# Mutating a nanobody against a Nocardia DUF3558 domain-containing protein

The nanobody covers a surface made mostly of β-strands, bordered by loops and short stretches of helix, on a DUF3558 domain-containing protein from Nocardia. Charged side chains lie among hydrophobic ones across this face. All structures and outcomes described here are model predictions, with no experimental test behind them.

Target sequence: MFDPCTWIDDATLSKLGYAPESRARSLADIHGEYTFLSCEYKSPDSVYSLNIMSGNRTMAEGRAKFTSDGDQIQDTTIDGRQAMIVREKAGDFCSVVVQDKVGYIDFDRSIASFLITSGPVPERCSGIVDLVKEILPRVGNN

Starting nanobody: QVQLVESGGGLVQAEGSLRLSCLVSGDNISLFNMGWYRQAPGKQREFVARILNNGFASYADSVRGRFTISKDNSKKTLYLQMGSLQPEDTAVYYCRLMPLDSYWGQGTQVTVSS

Folding the sequences together gives this model.
Amino acid sequence: MFDPCTWIDDATLSKLGYAPESRARSLADIHGEYTFLSCEYKSPDSVYSLNIMSGNRTMAEGRAKFTSDGDQIQDTTIDGRQAMIVREKAGDFCSVVVQDKVGYIDFDRSIASFLITSGPVPERCSGIVDLVKEILPRVGNN
Amino acid sequence: QVQLVESGGGLVQAEGSLRLSCLVSGDNISLFNMGWYRQAPGKQREFVARILNNGFASYADSVRGRFTISKDNSKKTLYLQMGSLQPEDTAVYYCRLMPLDSYWGQGTQVTVSS
Repeated sequence: MFDPCTWIDDATLSKLGYAPESRARSLADIHGEYTFLSCEYKSPDSVYSLNIMSGNRTMAEGRAKFTSDGDQIQDTTIDGRQAMIVREKAGDFCSVVVQDKVGYIDFDRSIASFLITSGPVPERCSGIVDLVKEILPRVGNN
Repeated sequence: QVQLVESGGGLVQAEGSLRLSCLVSGDNISLFNMGWYRQAPGKQREFVARILNNGFASYADSVRGRFTISKDNSKKTLYLQMGSLQPEDTAVYYCRLMPLDSYWGQGTQVTVSS
């Protein structure tokens, strides 16, 4: 299972605009039907936060959950993987969910739009697919 | 084993304020991403706010600037400070351990009168 805290090198994180020293493990689901490994990163200016969750929930199970939550789902393919771009209604964050061997990986990016005092606030999903493409080579393909 | 109990709801006039609390029993909440959701009668539960383990907060468009999410790890409590309340904010408010589907509170009613 891909571990988002230990499998992504510091150079890749820095290239994407995230501080490697901001790396923080979040809790895997140890009480439910699923196992998750999750890690959080912040940009040095704290305008962006990236949460990456790898787990054994299938793409179909994830779709059912997102549909039940009323999220907007856009189907796509990223580097040959089945993928979904997921927008929670009215949220200022974006998830890209990609198929992995036993489940999916969720790349959830948040923007602290109130900290952006000059220029336009980026659309919440802007550039996230390119971010995912840069990280995917670090995922052990199966 | 992990339980979530919301409190602080009630009846308030428009433009009023409330502070919701969610007490978490069990594990250390500093490891969880947590959020608030709400459900008005006849509607699906909708996102309100979330706070990540690293302290990063996100809000629904309809509440941005009016609501503030925070957590106090020493008290194992998640908060939602709600200001400038409008009748459209009337709902049952739930706290949640994210992204887990199984860890929701029982809810607290917020009613905003005009």

Numbering runs sequentially along each chain rather than following an antibody scheme. Residues belong to the nanobody unless marked as the target's. Each mutant is made from, and compared with, the running best, initially the starting nanobody.

## Mutant 1

With D27→G/N53→D, computed binding goes down sharply, and no reliable pose emerges. D27 in CDR1 had no lasting contact, while N53 in CDR2 made a backbone hydrogen bond to target E40. An aspartate beside that glutamate may be repelled.

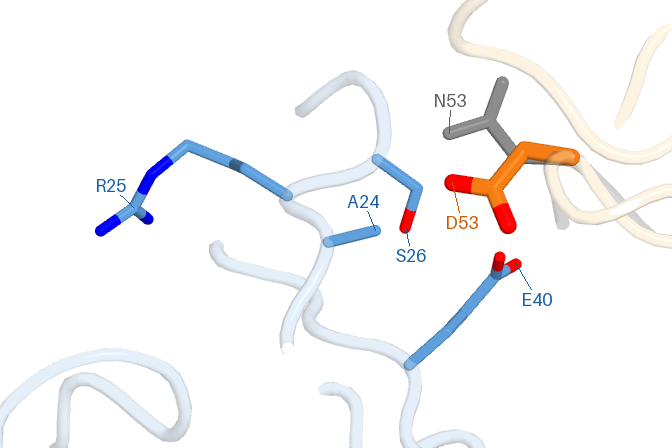
N53→D overlaid on the earlier pose near target S26 and E40, with the old side chain gray, the new one orange and target residues blue. Dashes in these pictures mark polar contacts in a single prediction; a bond that most other predictions lack is treated as absent in the text.

## Mutant 2

F32→I/L52→I/F56→Y/L100→G sends computed binding far down. The model cannot place this mutant with confidence. F32 had rested on target L27 and F56 on target V47, Y48, S49, S110 and A112, whereas L52 and L100 made little contact. The added hydroxyl at 56 might disturb that packing, but no mutation can be singled out.

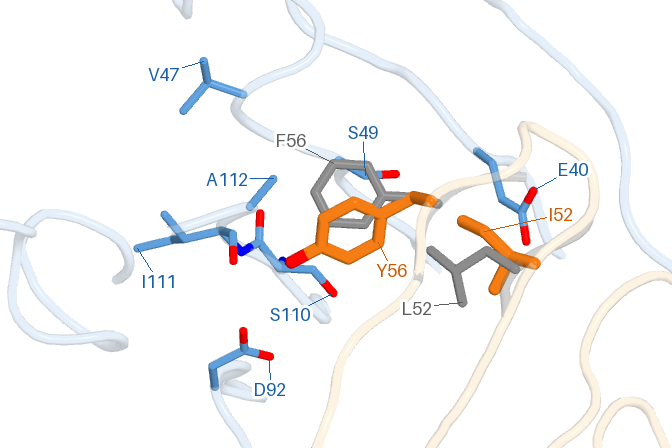
F56→Y and L52→I overlaid on the earlier pose near target E40, V47, S49 and A112.

## Mutant 3

For N33→I/N54→S, computed binding goes up. I33 in CDR1 gives up a hydrogen bond to target E40 and only grazes target N51 and D108. S54 in CDR2 loses contact with target K42 and S49, but keeps its backbone bond to target E40 and adds another, while L52 now packs against that glutamate. A small hydroxyl plausibly suits this carboxylate. Both mutations enter the running best.

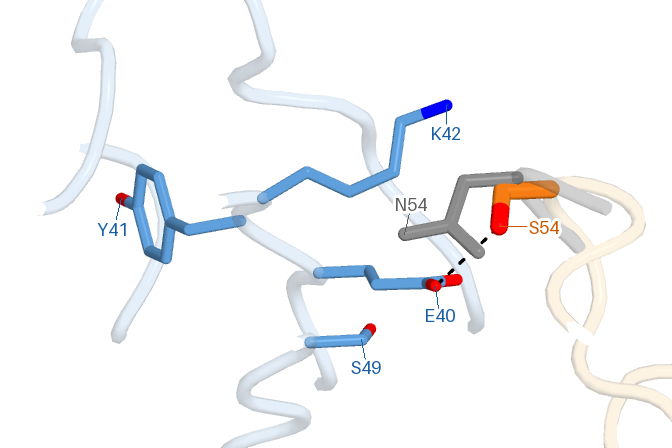
N54→S beside target E40, K42 and S49.

## Mutant 4

F32→Y/R96→T brings computed binding down steeply. Y32 still lies against target L27 and gains a hydrogen bond to target H31. In CDR3, however, T96 loses arginine's salt bridges to target D69 and E88, and framework Y37 also releases target E88. Those charge pairs probably outweigh the arginine's awkward proximity to target K65.

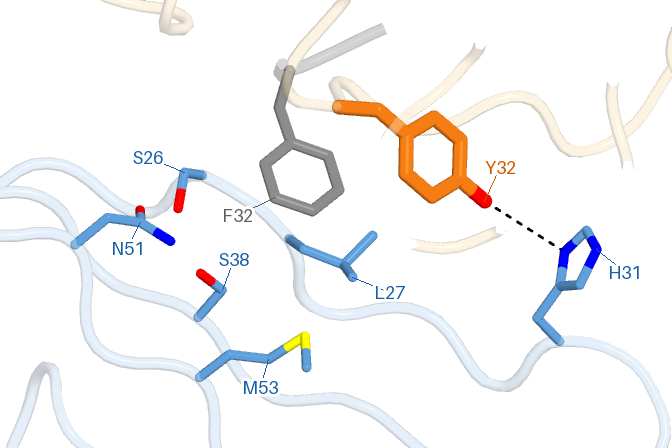
F32→Y near target S26, L27 and H31.

## Mutant 5

Under L52→F/F56→I/S58→D/D101→S, computed binding goes down a long way. The pose shifts, and I56 meets target E40 and K42 instead of the patch from target V47 to A112. S101 loses the salt bridge to target R57. F52 reaches target S26 and N51, and D58 takes up a hydrogen bond to target S110 as R50 loses its own, apparently too little compensation.

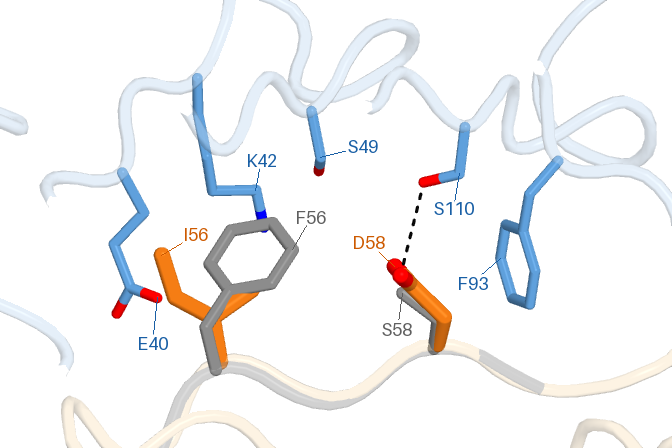
F56→I and S58→D near target E40, K42, F93 and S110, with the old binder overlaid on the new pose.

## Mutant 6

R50→I/S54→I makes computed binding go down heavily, leaving no dependable pose. R50 in CDR2 had packed on target F93, paired with target D108 and hydrogen-bonded to target S110; S54 had bonded to target E40. Isoleucine's side chain can supply none of these polar interactions.

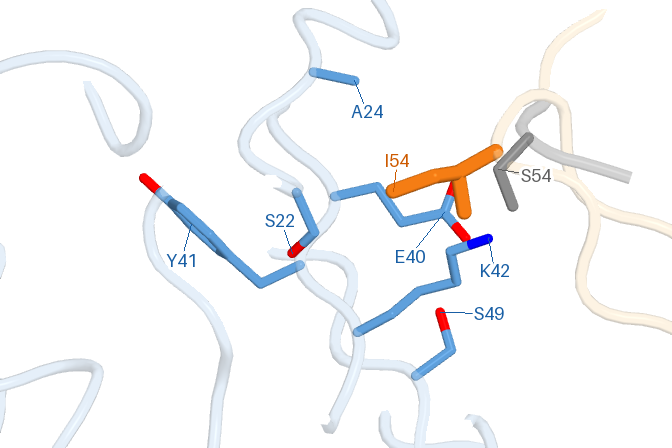
S54→I overlaid on the earlier pose near target E40, Y41 and K42.

## Mutant 7

With F32→L/N53→K/S58→G/Y103→V, computed binding goes far down, and the placement becomes uncertain. F32 and N53 had both rested on target S26, and S58 made only glancing contacts. Valine cannot reproduce the hydrogen bond from Y103 in CDR3 to target H31, one possible cost among several.

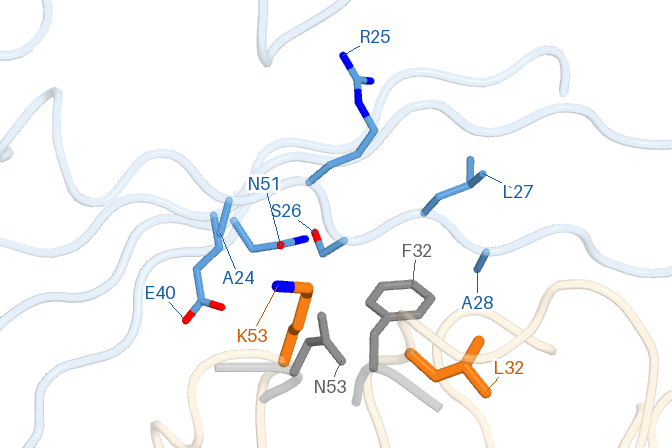
F32→L and N53→K near target S26, L27 and E40.

## Mutant 8

F32→I/P99→L takes computed binding up. I32 leaves target L27 for target F36 and M53, keeping target S26. L99 in CDR3 moves from target M53 to F36, and L100 now packs on target Y34. Although hydrogen bonds to target H31 disappear, the aliphatic side chains seem well matched to this hydrophobic patch. Both mutations are carried forward. F32→I also appeared in mutant 2, so its value may depend on the accompanying changes.

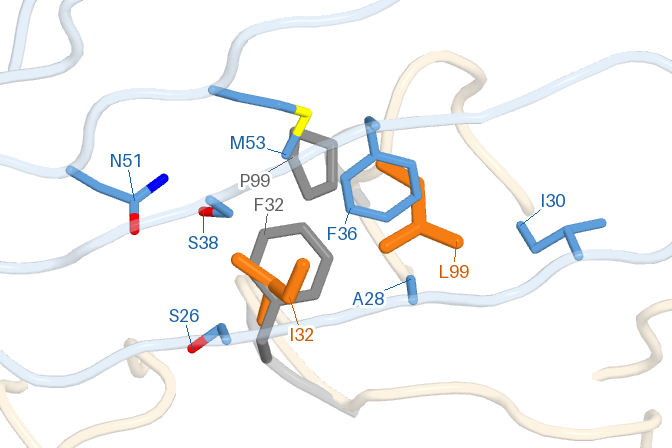
F32→I and P99→L near target S26, F36 and M53.

## Mutant 9

For F56→R/S58→I, computed binding goes down. I58 packs on target F93, as serine did, but R56 abandons the ring's broad contact and merely brushes target E40, Y41 and K42. A flexible, charged side chain is probably a poor substitute for that flat surface.

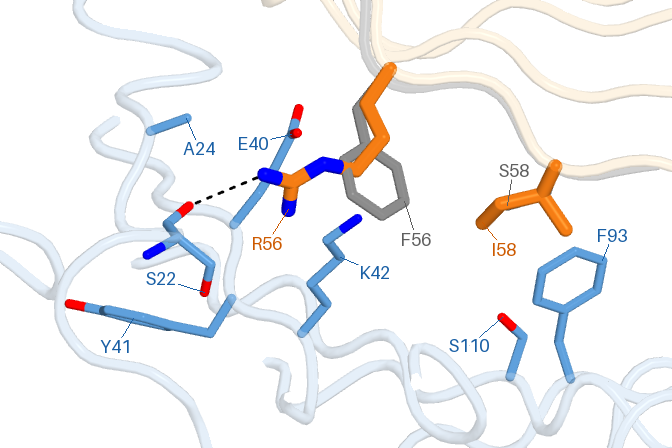
F56→R and S58→I near target E40, K42 and F93, with the old binder overlaid on the new pose.

## Mutant 10

D27→S/R50→K/L99→F/D101→R drives computed binding sharply down, with no convincing pose. D27 was peripheral, but L99 had packed on target F36. Arginine at 101 would face its former salt-bridge partner, target R57, with a like charge, and lysine at 50 may not bridge target D108 and S110 as arginine does.

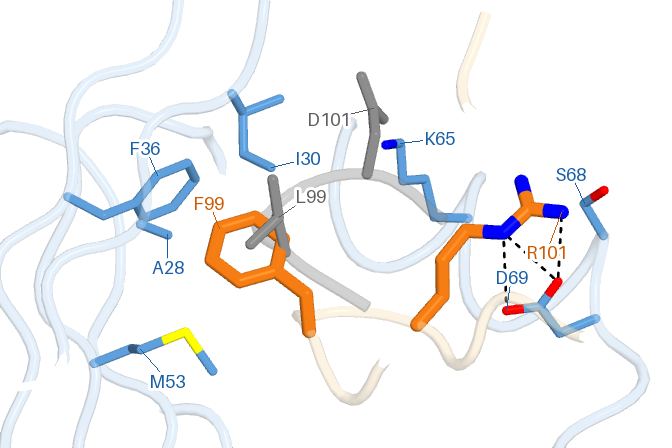
L99→F and D101→R near target F36, M53, K65 and D69.

## Mutant 11

With N28→K/M34→V/N53→L/A57→T, computed binding goes up. K28 hardly reaches the target, and positions 34 and 57 make no lasting contact before or after. L53 exchanges contact with target S26 for packing on target A24 and a backbone bond to target E40. Elsewhere, S54 packs on target K42, the L100 backbone bonds to target K65, and framework W104 bonds to target D69. Leucine's fit against the small alanine may help, though its contribution is not isolated. All four mutations join the running best.

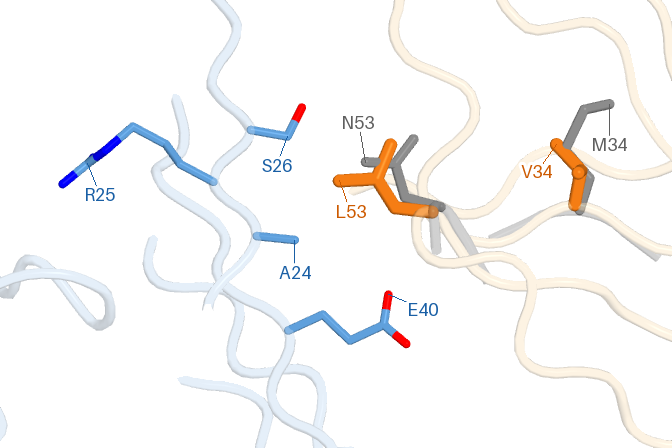
N53→L and M34→V, with target A24, S26 and E40.

## Mutant 12

L53→F/D101→K moves computed binding down. F53 keeps the backbone bond to target E40 but lies on target S26 instead of A24, and I32 loses target S26 and F36. K101 forfeits the contacts with target Y34 and the salt bridge to target R57. That pairing seems to matter more than the aspartate's closeness to acidic target E33.

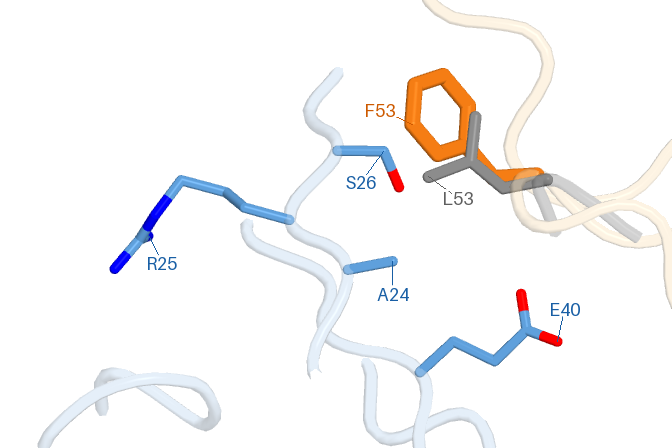
L53→F near target A24, S26 and E40.

## Mutant 13

Under D27→Y/L100→F, computed binding goes down markedly. Position 27 remains at the margin. L100 had nestled among target Y34, F36, M53, G55, R57 and Y104, with a backbone bond to target K65; F100 retains only target F36. The ring is probably too bulky for this recess.

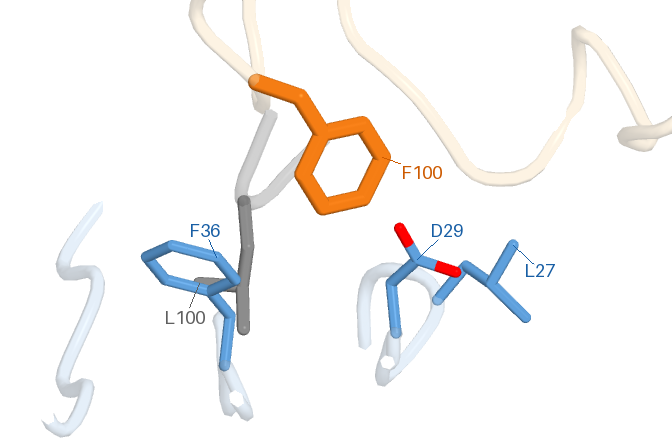
L100→F near target L27, D29 and F36, with the old binder overlaid on the new pose.

## Mutant 14

S30→A/Y103→Q pulls computed binding far down. A30 in CDR1 loses serine's hydrogen bond to target S26, and Q103 loses tyrosine's to target Y34. I32 also leaves target F36 and M53, suggesting that these polar contacts help hold the hydrophobic ones in place.

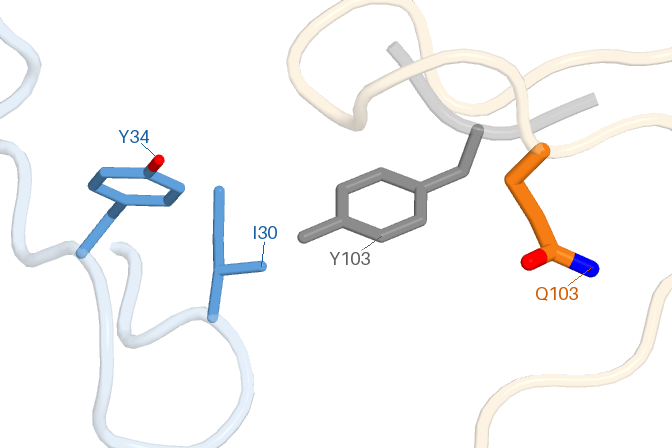
Y103→Q near target I30 and Y34.

## Mutant 15

For S54→D/S102→T, computed binding goes down steeply, and no trustworthy pose remains. S54 had hydrogen-bonded to target E40, and S102 in CDR3 to target D69. Threonine preserves a hydroxyl, so the likelier cause is aspartate meeting the like charge of target E40.

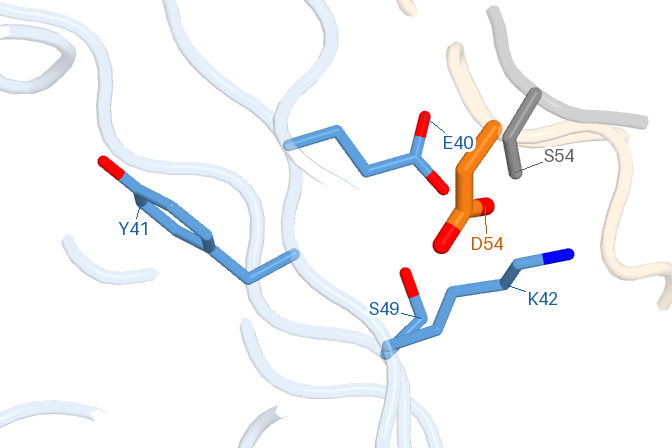
S54→D overlaid on the earlier pose near target E40, K42 and S49.

## Mutant 16

With K28→G/I33→L/S58→Y/M98→Y, computed binding goes down by a wide margin. Position 28 stays peripheral, L33 and Y98 both pack on target M53, and Y98 bonds to target D106. Y58 leaves target F93 for target S49, S110, I111 and A112, where F56 normally sits. F56 loses target V47 and I32 loses target M53, so the new contacts may come by displacing better ones.

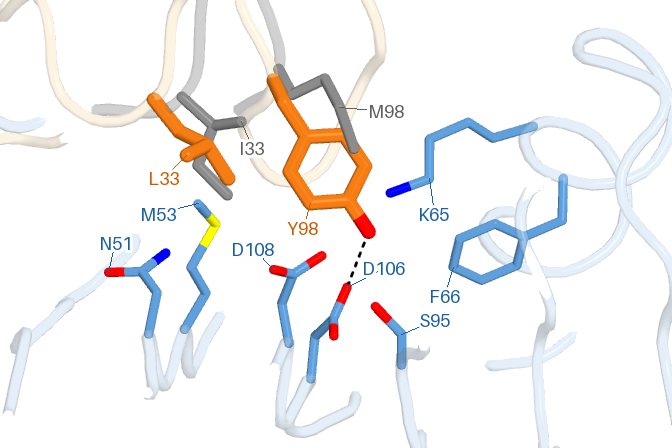
M98→Y and I33→L near target N51, M53 and D106.

## What this target wants from a binder

Mutant 11 is the best design overall. It combines F32→I/N33→I/N54→S/P99→L with N28→K/M34→V/N53→L/A57→T, and its computed binding is far above that of the start, with a confidently predicted interface.

Final nanobody: QVQLVESGGGLVQAEGSLRLSCLVSGDKISLIIVGWYRQAPGKQREFVARILLSGFTSYADSVRGRFTISKDNSKKTLYLQMGSLQPEDTAVYYCRLMLLDSYWGQGTQVTVSS

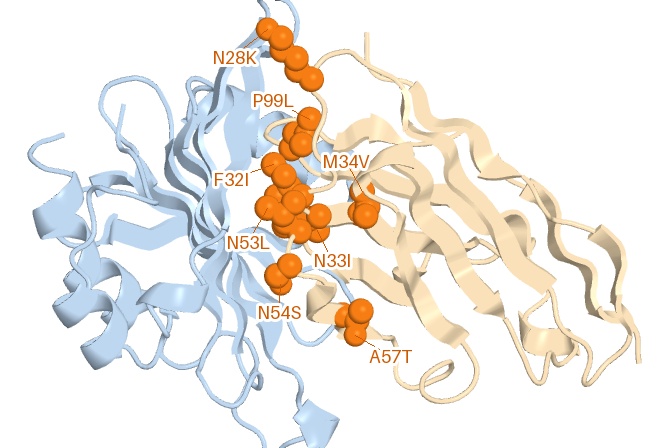
The final complex, with the target pale blue, the nanobody pale orange and side chains that differ from the start as orange spheres.

Because every mutant combines several mutations, preferences at single positions remain inferences. The predictions favor aliphatic side chains at 32, 99 and 100 around target F36, leucine at 53 against target A24, and phenylalanine at 56 across the patch containing target V47 and A112. Framework F47 rests on target G91 and F93.

Around this packing, they favor complementary charges: R50 with target D108, R96 with target D69 and E88, and D101 with target R57. Hydroxyl-bearing residues complete the interface, with S30 bonding to target S26, Y37 to target E88, S54 to target E40, S102 to target D69 and Y103 to target Y34.

The predictions disfavor acids at 53 or 54 beside target E40, positive charge at 101, replacement of either arginine or of F56, and aromatic rings at 58 or 100. New contacts appear to be worth little when they displace these anchors.